Interviewer: What is the target, and where is the site?

Designer: It is a large polyvalent protein associated domain-containing protein from Eubacteriales, possibly just one domain of it. The site spans strands, neighbouring loops and a helical surface. Every structure and outcome here reflects a prediction model's view of the interface, with nothing measured in a lab.

Interviewer: The target sequence is: MKKIINSIPYSTDSSCRLGYFQHRTILDPTYCREELYITRQGTYFLYVEGRESSPYCFQGDPFPTAGCDLTVLSDIEARIWAEHRLTPDECEFIFPGPKAS

The starting design, a 92-residue minibinder, is: SRPLSPAEAAHLARLLRQVRESADLRRRGETLPGFDEDSRRQLVNFVADLLIENIENGYAPGIIDALVAEFATYDVPESVLARIRRAREEHQ

How do they meet?

Designer: The binder uses two helices and the loop between them. Helix 1 runs from the target's Ile38 to its Phe93, the loop also covers Phe93, and helix 2 faces the target's Cys16 and Arg40.

Interviewer: The first variant gives the binder glutamine in place of His11 and glutamate in place of Leu50. What happens?

Designer: It is far less likely to bind, by the model. Glu50 in helix 2 gains a salt bridge to the target's Arg40. In helix 1, however, Gln11 keeps the histidine's backbone hydrogen bond to the target's Thr39 while losing those to Arg40 and Gly42. That may be the cost, and the starting design remains the incumbent, our best so far.

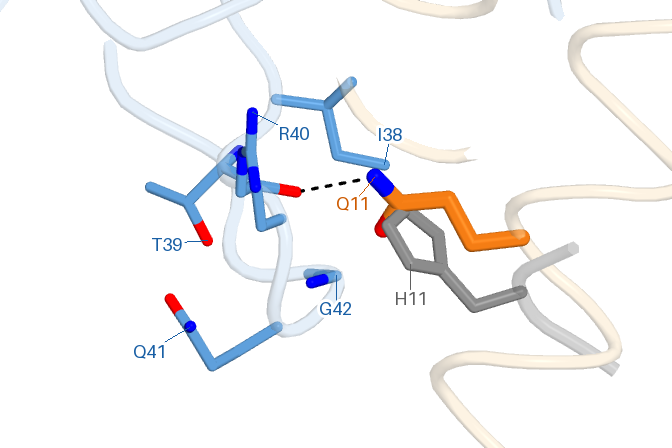
Glutamine in place of His11 beside target residues Ile38 to Gly42, with the old side chain gray, the new one orange and the target's residues blue. These views use one predicted model apiece and draw its polar contacts as dashes; the text goes by what most predictions agree on, which may be fewer bonds.

Interviewer: What about lysine in place of Arg14, leucine in place of Gln18 and, again, glutamate in place of Leu50?

Designer: These are predicted to boost binding, and all three carry forward. In helix 1, Lys14 keeps the hydrogen bond to the target's Tyr44 and adds contact with Ile38. The binder's Leu18 rests against the target's Phe93, which glutamine only grazed, plausibly a better match for an aromatic ring. Glu50 again pairs with Arg40. No mutation can take sole credit.

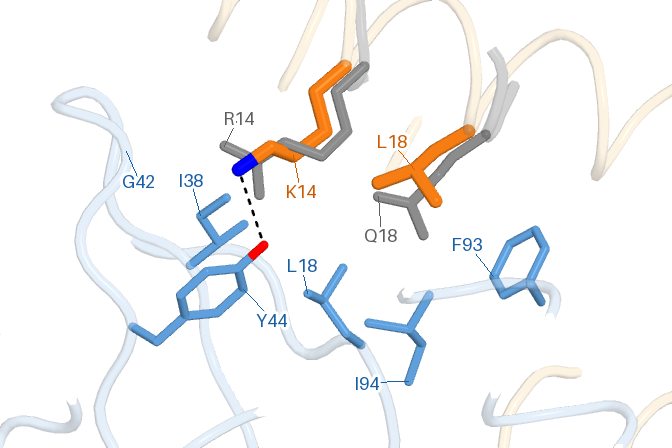
Lysine in place of Arg14 and leucine in place of Gln18, near the target's Ile38, Tyr44 and Phe93.

Interviewer: And arginine in place of Lys14, alanine in place of Leu18 and glutamate in place of Leu43?

Designer: The variant is much less likely to bind, by the model, which cannot place it reliably. In the incumbent, these leucines touch the target's Phe93 and Cys16, so shrinking one and charging the other may remove hydrophobic support.

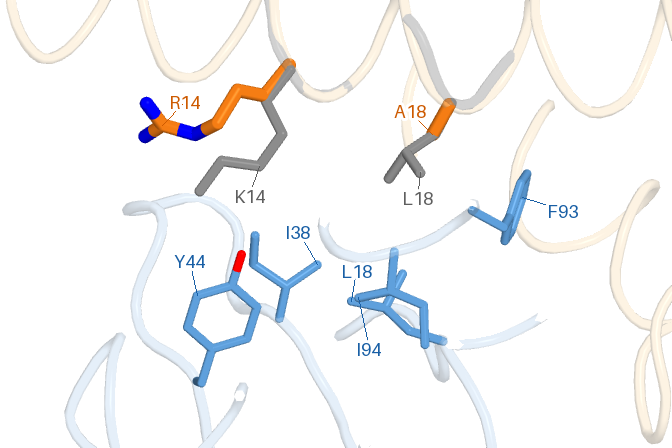
Arginine in place of Lys14 and alanine in place of Leu18, overlaid on the incumbent's pose near the target's Ile38, Tyr44 and Phe93.

Interviewer: Suppose we put valine in place of Leu18 and glutamine in place of Glu50.

Designer: That is predicted to diminish binding sharply. Valine still reaches the target's Phe93, but neutral Gln50 touches Arg40 without a salt bridge. The binder's Arg17 also loses hydrogen bonds to the backbone of the target's Phe93 and Ile94. Valine is shorter than leucine and less suited to a helix, which may contribute.

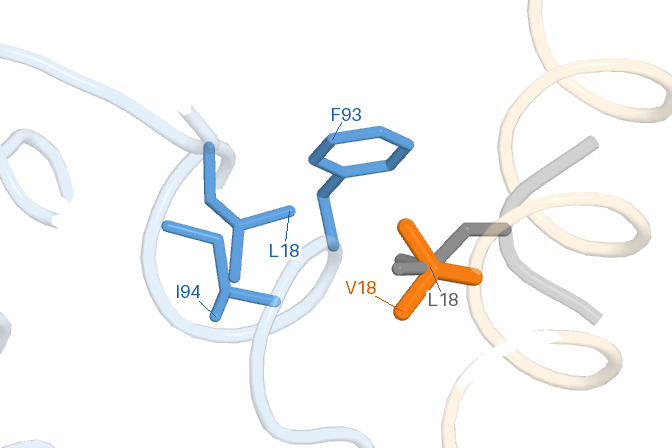
Valine in place of Leu18, with the target's Leu18, Phe93 and Ile94.

Interviewer: In the binder's loop, how do phenylalanine in place of Leu32 and tyrosine in place of Phe35 fare?

Designer: They make it less likely to bind, by the model. Phe32 meets the target's Asp89, Glu90 and Phe93 as leucine did, and Tyr35 stays against Phe93. With so little changed, the contacts don't explain the decline.

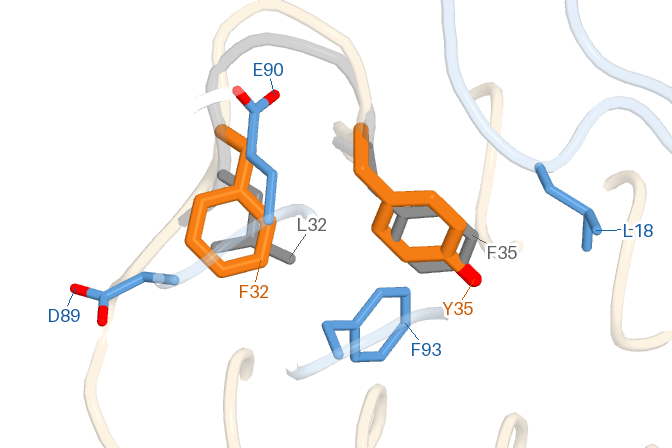
Phenylalanine in place of Leu32 and tyrosine in place of Phe35, beside the target's Leu18, Asp89, Glu90 and Phe93.

Interviewer: What comes of glutamine in place of His11, now with threonine in place of Gln42?

Designer: The pair is predicted to boost binding, making this the new incumbent. In helix 2, Thr42 sits against the target's Ser15 and Cys16, where glutamine had no lasting contact. Gln11 has fewer contacts than histidine but retains Gln41 and the backbone bond to Arg40. The binder's Lys14 trades its Tyr44 hydrogen bond for one to the target's Gly42 backbone and a salt bridge with Asp75. Since Gln11 also appeared in a weaker variant, its effect probably depends on the accompanying mutations.

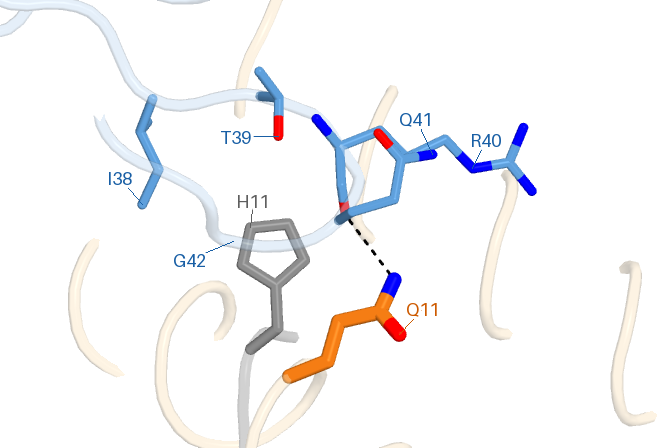
Glutamine in place of His11, alongside the target's Ile38, Thr39, Arg40, Gln41 and Gly42.

Interviewer: Take alanine in place of Pro6, asparagine in place of Gly34 and proline in place of Thr42.

Designer: The result is far less likely to bind, by the model. Position 6 stays clear of the target. In the loop, Asn34 reaches the target's Gly19, Tyr20 and Glu90 but gives up glycine's backbone bond to the target's Arg17. Pro42 keeps Cys16 and loses Ser15. The loop may need glycine's flexibility, or proline may disturb helix 2.

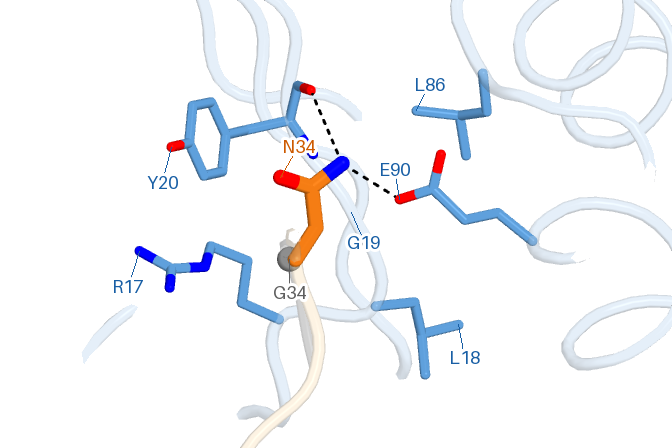
Asparagine in place of Gly34, near the target's Arg17, Gly19, Tyr20 and Glu90.

Interviewer: How about glutamine in place of Phe35 and aspartate in place of Glu50?

Designer: They are predicted to diminish binding greatly. The binder's Phe35 lies among the target's Cys16, Leu18 and Phe93. Glutamine keeps Phe93 but exchanges the other packing for backbone hydrogen bonds to the target's Arg17 and Leu18. Asp50 preserves the Arg40 salt bridge, so the missing ring is the likelier cause.

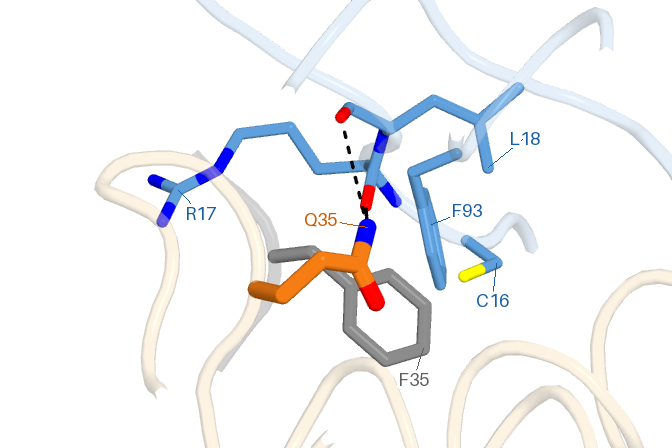
Glutamine in place of Phe35, among the target's Cys16, Arg17, Leu18 and Phe93.

Interviewer: What of arginine in place of Lys14, isoleucine in place of Asp36 and tyrosine in place of Phe46?

Designer: That variant is much less likely to bind, by the model, and no dependable arrangement emerges. The mutations alter the partner of the target's Asp75, remove a salt bridge to its Arg17, and add a hydroxyl to the ring beside its Ser15, Thr39 and Arg40. Their effects can't be separated.

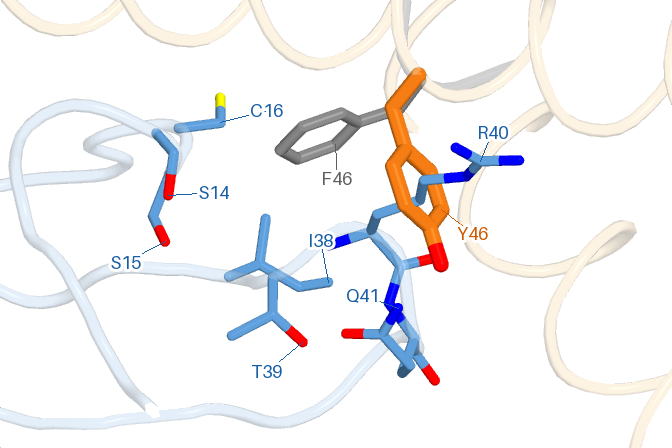
Tyrosine in place of Phe46, overlaid on the incumbent's pose near the target's Ser15, Thr39 and Arg40.

Interviewer: And methionine in place of both Leu25 and Phe46?

Designer: Predicted binding is essentially unchanged, so the incumbent stays. Met25 in helix 1 still touches the target's Phe93, while Met46 in helix 2 keeps the ring's neighbours and adds Cys16. A flexible hydrophobic side chain seems adequate at both positions.

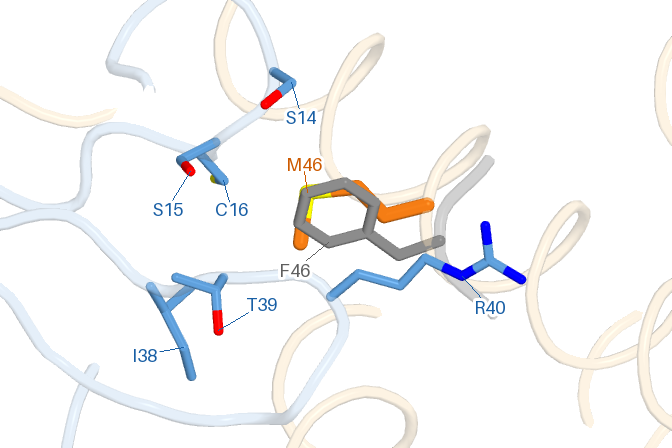
Methionine in place of Phe46, beside the target's Ser15, Cys16, Thr39 and Arg40.

Interviewer: Consider valine in place of Lys14 and methionine in place of Asp36.

Designer: A large drop in binding is predicted. Valine only brushes the target's Ile38 and Tyr44, losing lysine's bonds to Gly42 and Asp75. Met36 swaps the salt bridge with the target's Arg17 for contact with Phe93. Position 14 probably needs length and a positive tip.

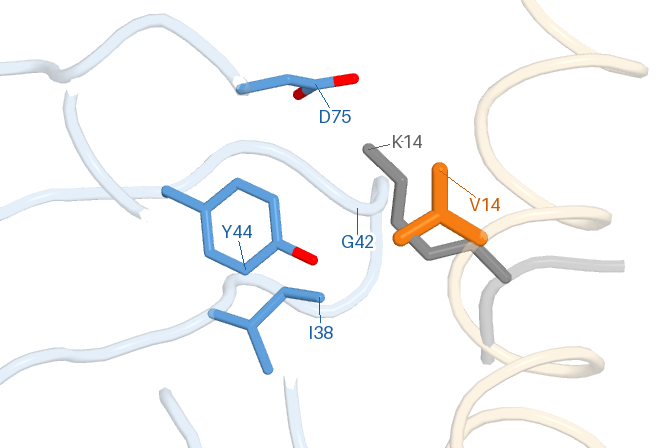
Valine in place of Lys14, with the target's Ile38, Gly42, Tyr44 and Asp75.

Interviewer: What follows from tyrosine in place of Leu32 and tryptophan in place of Ser39?

Designer: The binder becomes far less likely to bind, by the model. Tyr32 adds the target's Asp89 to leucine's contacts. Trp39 in helix 2 keeps a hydrogen bond to the backbone of the target's Arg17 and reaches Phe93. These gains don't explain the outcome, though the added bulk may shift the binder, since its Gln11 and Lys14 change partners.

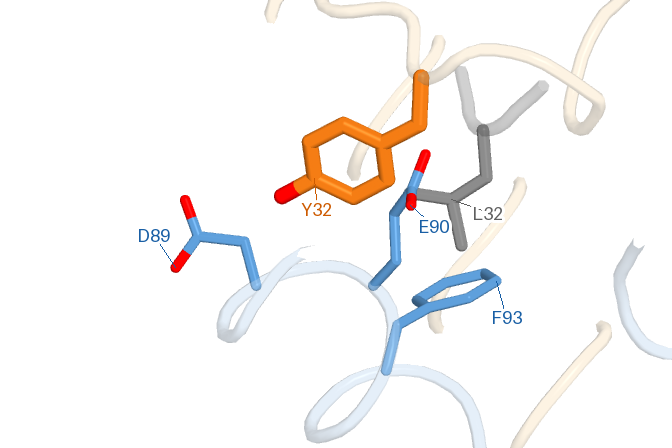
Tyrosine in place of Leu32, beside the target's Asp89, Glu90 and Phe93.

Interviewer: Now glutamate in place of Leu15, leucine in place of Glu21 and methionine in place of Phe35?

Designer: These are predicted to diminish binding severely, leaving the binder's position uncertain. In the incumbent, Leu15 in helix 1 lies against the target's Ile38 and Arg40, and Glu21 touches Phe93. Charging that leucine or removing the loop's ring could each undermine packing.

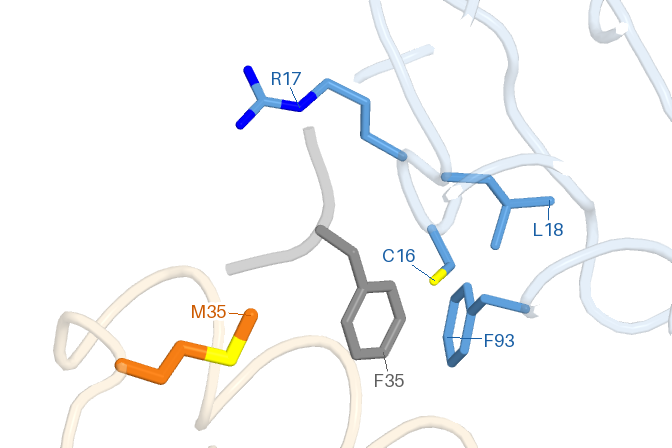
Methionine in place of Phe35, overlaid on the incumbent's pose near the target's Cys16, Leu18 and Phe93.

Interviewer: How do alanine in place of Ser39 and isoleucine in place of Glu50 compare?

Designer: The variant is about as likely to bind, by the model, and isn't kept. Alanine loses serine's bond to the backbone of the target's Arg17, and isoleucine leans on Arg40 without a salt bridge. Neither polar link looks essential, which casts suspicion on Val18 in the earlier Gln50 variant.

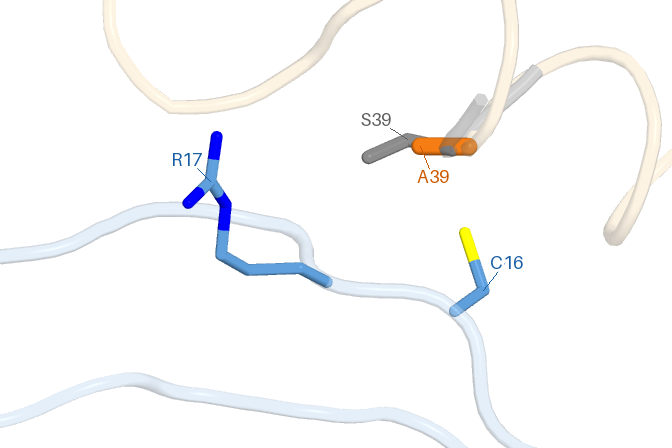
Alanine in place of Ser39, near the target's Cys16 and Arg17.

Interviewer: What about glutamine in place of Leu15, leucine in place of Phe35 and glutamate in place of Asp49?

Designer: Together they are predicted to diminish binding steeply. Gln15 exchanges packing against the target's Ile38 and Arg40 for backbone bonds to Thr39 and Arg40. Leu35 retains only Phe93. In helix 2, Glu49 turns a backbone bond with Arg40 into a salt bridge. The new polar links apparently cannot repay the lost hydrophobic contact.

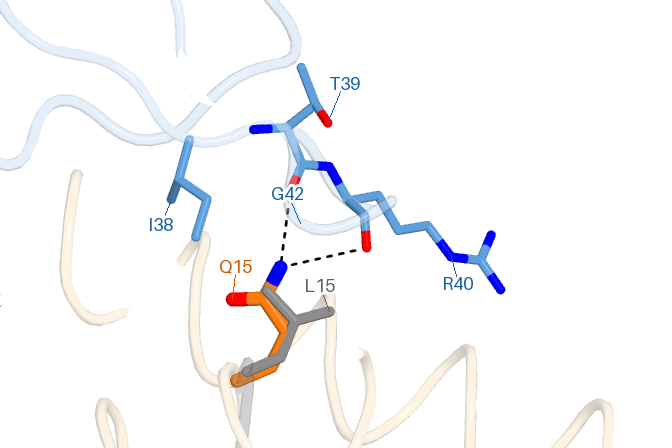
Glutamine in place of Leu15, with the target's Ile38, Thr39, Arg40 and Gly42.

Interviewer: And phenylalanine in place of Leu32, alanine in place of Asp36 and aspartate in place of Glu53?

Designer: Predicted binding holds roughly level, and the incumbent remains. Phe32 adds contact with the target's Asp89, and Asp53 in helix 2 preserves a salt bridge with Arg40. Ala36 drops the bridge to the target's Arg17, which therefore seems dispensable. Phe32 being tolerated here hints that Tyr35 caused the earlier decline, though the backgrounds differ.

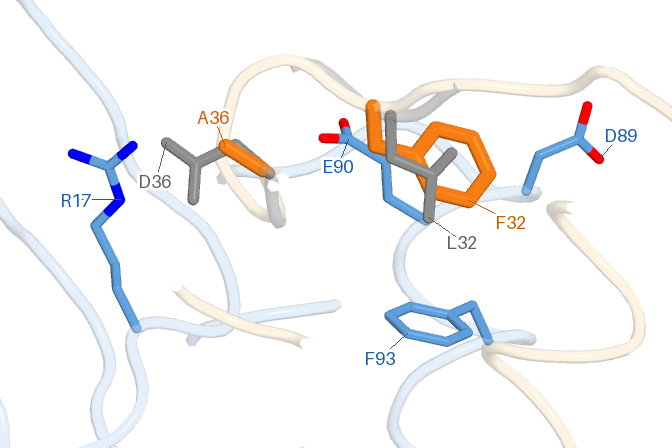
Phenylalanine in place of Leu32 and alanine in place of Asp36, near the target's Arg17, Asp89, Glu90 and Phe93.

Interviewer: Which design is best overall?

Designer: The one carrying Gln11, Lys14, Leu18, Thr42 and Glu50. It is far more likely to bind than the start, by the model, and its interface is confidently predicted. Its sequence is: SRPLSPAEAAQLAKLLRLVRESADLRRRGETLPGFDEDSRRTLVNFVADELIENIENGYAPGIIDALVAEFATYDVPESVLARIRRAREEHQ

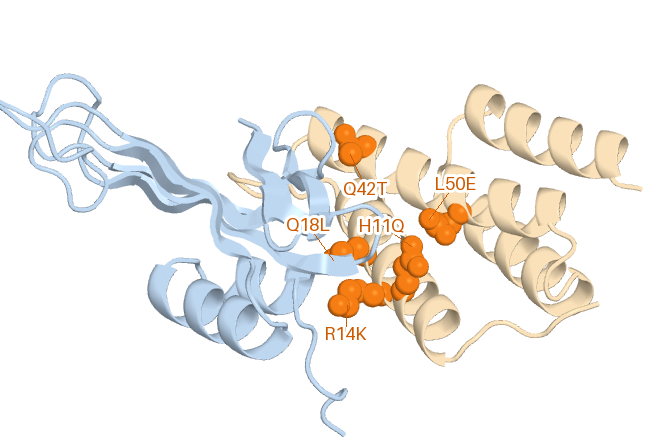
The final complex, with the target pale blue, the binder pale orange and side chains that differ from the start as orange spheres.

Interviewer: So what does this target want from a binder?

Designer: The predictions favor hydrophobic coverage with polar anchors alongside, although mutations always came in groups. On the binder, that means Phe35 against the target's Cys16, Leu18 and Phe93, with hydrophobic side chains at 25 and 32 also covering Phe93. Leucines at 15 and 18 sit beside the target's Ile38, Thr42 and Leu43 meet its Cys16, and phenylalanine or methionine suits position 46.

The binder's Lys14 reaches the target's Asp75 and Gly42, while Gln11 bonds to the Arg40 backbone. Acidic residues at 50 and 53 complement Arg40, though isoleucine can serve at 50.

The predictions discourage replacing the binder's Phe35 or Gly34, shortening positions 14 or 18, making 15 or 43 polar, and putting proline at 42 or tryptophan at 39. Above all, they disfavor trading hydrophobic packing for extra hydrogen bonds.